The target is a GIY-YIG domain-containing protein from Gammaproteobacteria.

Target sequence: MNFDDLVRLTGQFFERHWDKAENVEMPVWKNNWGWQGSVPYHNKGGVYALLDKDGAVIYVGLGVSRGNQLYKEHGISRRLLSHVIATDKSKGRGYYTPKQEWAGVSDIAAIGFPKDYCYLAAGLEHFLIERISPVRNRTLTANGD

Starting minibinder sequence: MNVPVDPSLSEEELEDLFIELAEELDAEIEAQGLEGTMESERLRDRFLDEFDEYVEEYYRLRQ

All structures and effects described here are computational predictions, and none has been tested by experiment.

The first mutant combines I19V and G36K. In the starting design, the initial incumbent, I19 of helix 1 rests against target L81, and loop residue G36 grazes target E101. With these substitutions, predicted binding weakens. The mutant cannot be placed reliably on the target. Valine shortens a hydrophobic side chain and lysine may restrict a flexible loop, but their effects cannot be separated here.

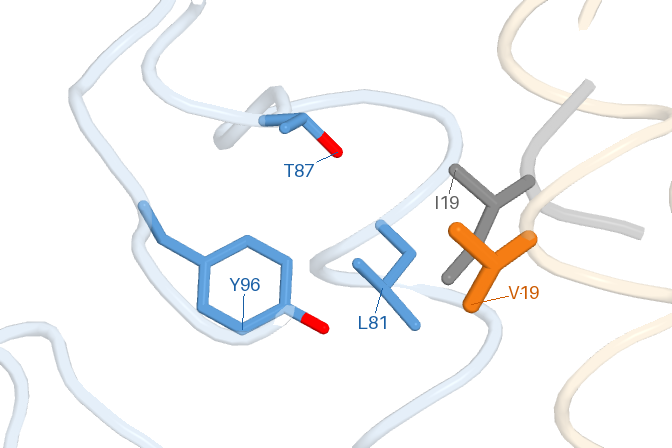
The I19V site with target L81, T87 and Y96; in all close-ups the old side chain is gray, the new one orange and target residues blue. In every panel, a dashed line is a polar contact in that particular model; the description keeps to bonds found in a majority of the models.

E23P replaces a helix 1 glutamate that hydrogen-bonds to target T87, including its backbone. The expected effect on affinity is detrimental. No dependable bound structure emerges. Proline lacks both the carboxylate and the amide hydrogen needed within a helix, so it probably removes the T87 anchor and distorts helix 1 as well.

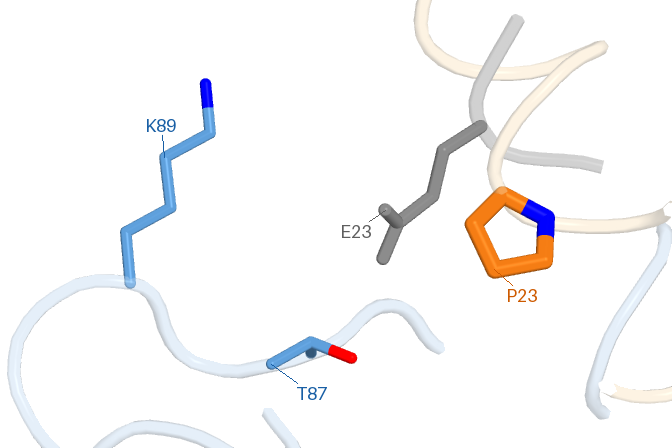
The E23P site with target T87 and K89.

L48R alters a helix 2 leucine that lies against target R78, R79 and S82. Predicted target engagement is reduced relative to the incumbent. The binding mode becomes uncertain. A long, positively charged side chain directed at the target's arginines is likely to be repelled.

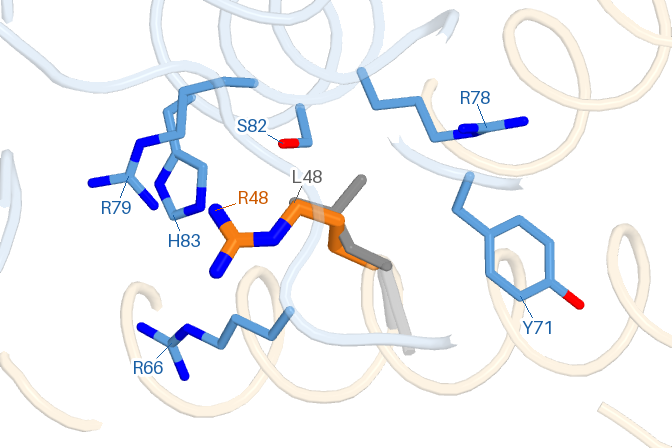
The L48R site with target R66, Y71, R78, R79, S82 and H83.

I19T makes a polar substitution at the helix 1 position that contacts target L81. Per the model, it probably does not alter affinity, and the incumbent stays. T19 only brushes L81, which suggests that close hydrophobic contact here contributes little. Since threonine is about the size of valine, G36K becomes the likelier cause of the first mutant's loss, although it is not tested alone.

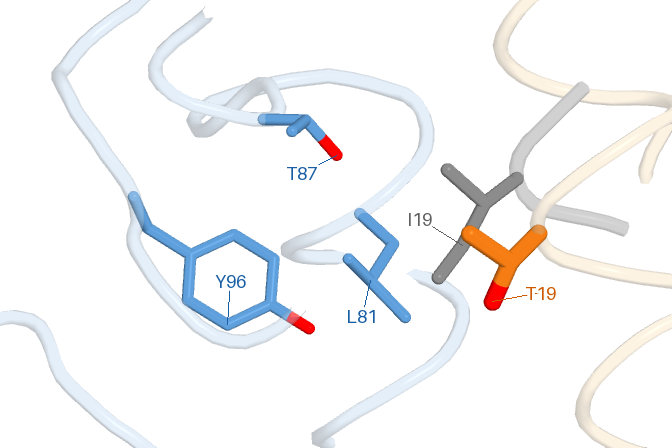
The I19T site with target L81, T87 and Y96.

R44N shortens a well-connected residue of helix 2. Binder R44 hydrogen-bonds to the backbone of target S82, lies along H83 and K99, and forms a salt bridge with E101, at the price of sitting near the like charge of K99. Upon substitution, the complex is predicted to form less readily. Its geometry is no longer well defined. Asparagine probably has neither the reach nor the charge to link the S82 backbone with E101.

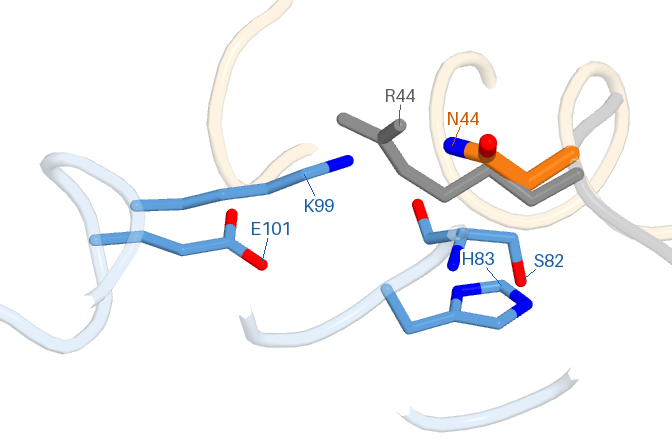
The R44N site with target S82, H83, K99 and E101.

D45P removes the adjacent helix 2 aspartate, which forms a salt bridge with target R79 and a hydrogen bond with H83. With D45P, predicted binding weakens sharply. The model finds no convincing arrangement of the two chains. Proline can make neither interaction and may also bend the helix that presents R44 and L48, so the loss cannot be assigned to the missing charge alone.

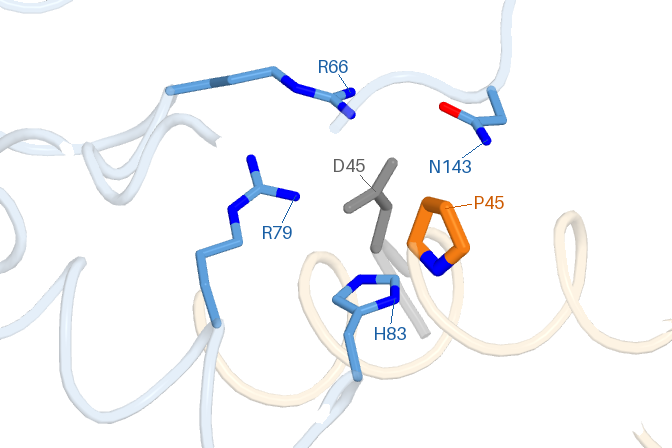
The D45P site with target R66, R79, H83 and N143.

V55I and L61R are introduced together in the later part of helix 2. Binder V55 has marginal contact with target R78, while L61 makes no persistent contact with the target. The predicted effect on affinity is beneficial, and this mutant becomes the incumbent. I55 lightly contacts target L70 and R78, and R61 remains unengaged. Elsewhere, binder E23 settles against target A86 and T87 and binder E35 against Q100, while binder F51 loses its contact with R78. The binder may sit slightly differently, but the contacts offer no clear explanation, and neither substitution can be credited individually.

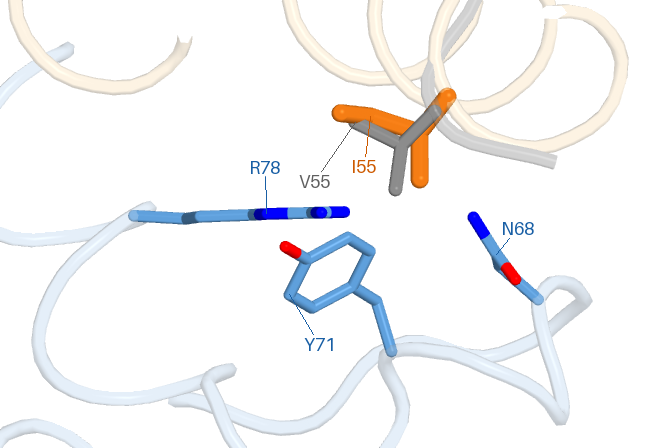
The V55I site with target N68, Y71 and R78.

L48A truncates the helix 2 leucine, which in the new incumbent rests against target R78 and S82. Relative to that design, modelled engagement is reduced. A48 makes only faint contact with R79 and S82, and binder E23 loses its contact with target A86. Alanine presumably gives up the surface that leucine covers without supplying any polar interaction in exchange.

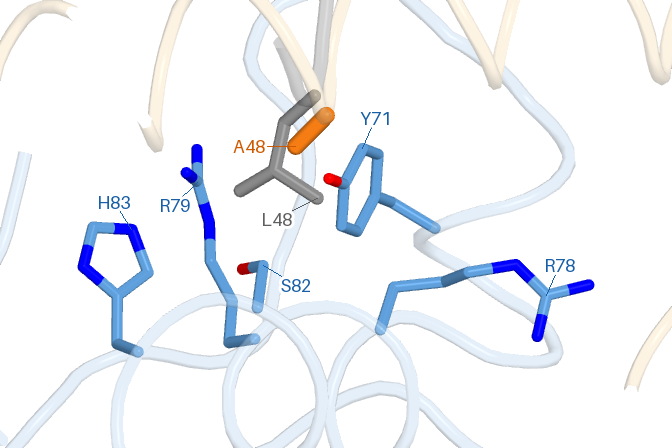
The L48A site with target Y71, R78, R79, S82 and H83.

G36Q adds a side chain to the loop glycine that skims target E101. According to the model, this probably lowers affinity. Q36 lies against E101 and forms a backbone hydrogen bond with it, and binder L48 gains contact with target H83, but binder E35 loses its contact with Q100. The added contacts thus bring no net benefit. Glycine may permit a loop conformation that larger residues disfavor, which would also fit the mutant containing G36K.

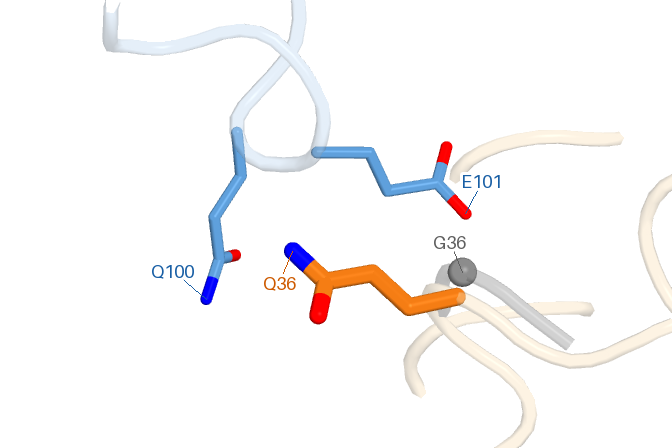
The G36Q site with target Q100 and E101.

L48D places a short acidic side chain where helix 2 meets target R78 and S82. Upon this substitution, the modelled complex forms much more readily, and the mutant becomes the incumbent. D48 makes a salt bridge with target R79 and hydrogen bonds with S82 and H83, while binder F18 gains contact with S82. Charge and hydrogen bonding appear to matter more than bulk at this basic, polar site. Leucine merely covers it, alanine covers less, arginine brings a repelling charge, and aspartate complements it.

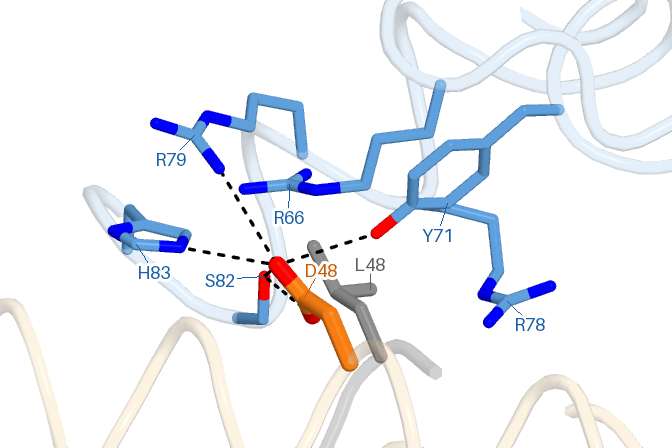
The L48D site with target R66, Y71, R78, R79, S82 and H83.

E35I replaces the loop glutamate that lies against target Q100. With E35I, predicted binding improves, and the substitution is carried into the incumbent. I35 contacts both Q100 and E101. A compact hydrophobic side chain may fit well against the aliphatic portions of these residues, and it also removes a negative charge from the vicinity of E101.

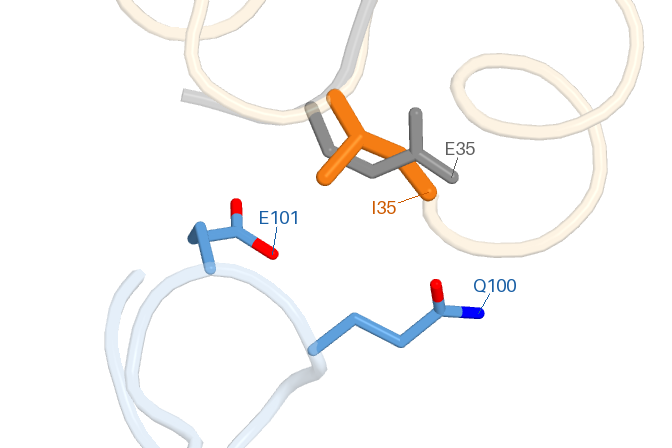
The E35I site with target Q100 and E101.

E41F introduces an aromatic ring at a helix 2 position that makes only glancing contact with target H83. No appreciable effect on affinity is expected, and the incumbent keeps E41. F41 does rest more fully against H83. The benefit of this contact may be too small to register, or may be offset by leaving part of the ring exposed to solvent.

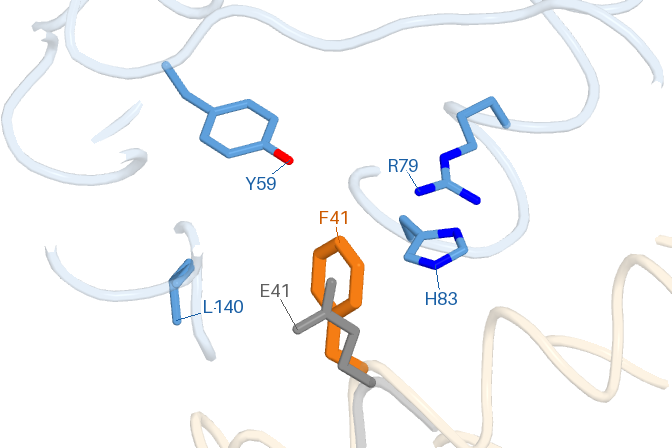
The E41F site with target Y59, R79, H83 and L140.

I35R exchanges the loop isoleucine, in contact with target Q100 and E101, for a basic residue. Computed target engagement falls below that of the incumbent. R35 keeps both contacts and adds a hydrogen bond to Q100, but it forms no salt bridge with E101, and binder E23 fits less closely against target T87. Because isoleucine outperforms both glutamate and arginine, the position seems to prefer a compact nonpolar group to a long, flexible one of either charge.

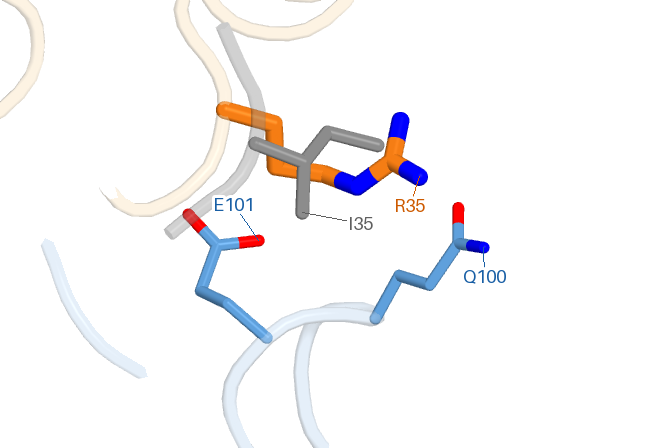
The I35R site with target Q100 and E101.

R44Y and D48L together alter neighboring turns of helix 2. Binder R44 spans target S82, H83, K99 and E101, while D48 pairs with R79, hydrogen-bonds to S82 and H83, and makes a backbone hydrogen bond with R78. Per the model, the pair probably lowers affinity severely. No bound orientation can be assigned with confidence. D48L reverses an earlier large gain, and tyrosine cannot replace the salt bridge to E101. Both plausibly contribute, although the share due to R44Y is unknown.

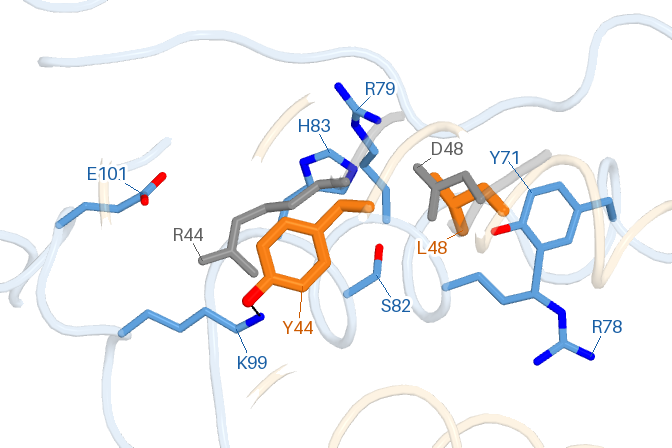
The mutant carrying R44Y and D48L, with target Y71, R78, R79, S82, H83, K99 and E101.

D49T replaces a helix 2 aspartate that forms a salt bridge with target R66. Upon substitution, the complex is predicted to form about as readily, and the incumbent is retained. T49 has only slight contact with R66. The salt bridge therefore appears dispensable, perhaps because an ion pair with a loop arginine gains little over leaving both charges solvated.

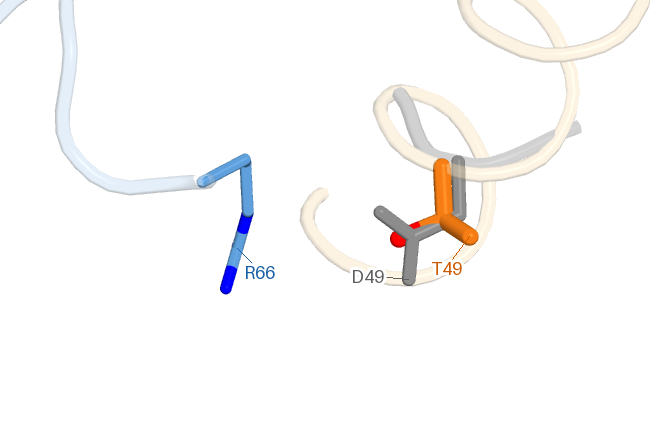
The D49T site with target R66.

R44E and D49A are combined in helix 2, where binder R44 engages target S82, H83, K99 and E101, and D49 pairs with R66. With these substitutions, predicted binding weakens greatly. The binder again lacks a trustworthy placement. Glutamate at position 44 would face the like charge of E101 and could not donate a hydrogen bond to the S82 backbone. The tolerance of D49T points to R44E as the main cause, although neither substitution is examined singly.

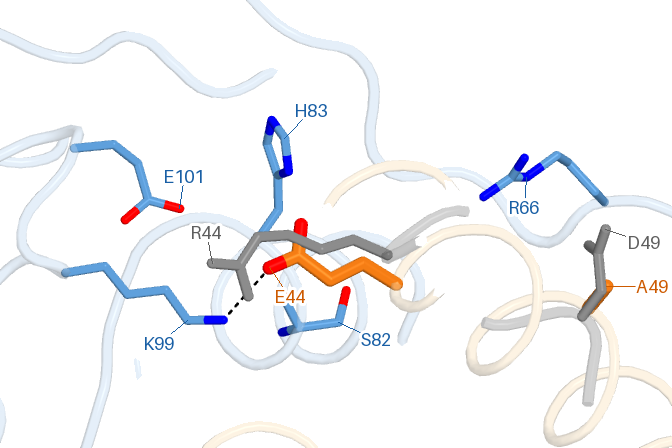
The mutant carrying R44E and D49A, with target R66, S82, H83, K99 and E101.

The best design overall carries E35I, L48D, V55I and L61R. Its interface is modelled with confidence, and it is predicted to bind far better than the starting design.

Final minibinder sequence: MNVPVDPSLSEEELEDLFIELAEELDAEIEAQGLIGTMESERLRDRFDDEFDEYIEEYYRRRQ

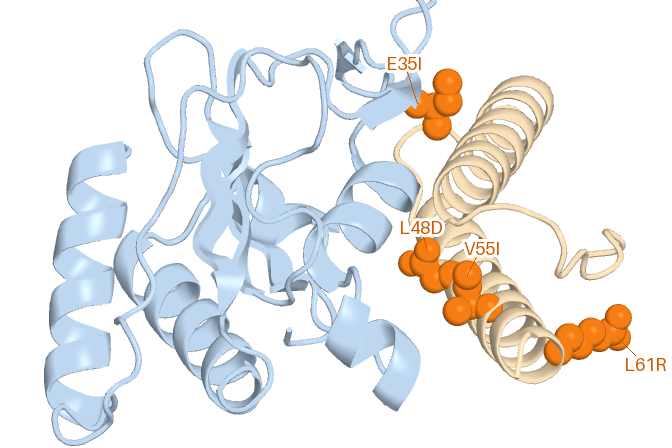
The final complex, with the target in pale blue, the binder in pale orange and side chains that differ from the starting design as orange spheres.

The predictions favor a binder that meets target R78, R79, S82 and H83 with short acidic side chains. Binder D45 and D48 both engage R79 and H83, and D52 pairs with R78. Aspartate at position 48 gives the largest predicted gain of any lone substitution. Beside this acidic cluster, position 44 favors arginine, which is long enough to reach both the S82 backbone and E101. On helix 1, E23 supplies hydrogen bonds to target T87. In the loop, the predictions prefer a compact hydrophobic residue at position 35, against Q100 and E101, followed by glycine at 36. I55 and R61 are supported only as a pair.

Binder E12 and D16 pair with target R93, D26 pairs with K99, and F18 and F47 provide nonpolar contact around S82, but none of these positions is varied, so their importance is unknown. Positions 19, 41 and 49 each tolerate the lone substitution tried there. The predictions disfavor proline at helical positions 23 and 45, a basic or nonpolar residue at 48, a long charged residue at 35, and replacement of R44 or G36. Added contacts alone do not assure a predicted gain; the target appears to reward side chains whose charge and length match the site they face.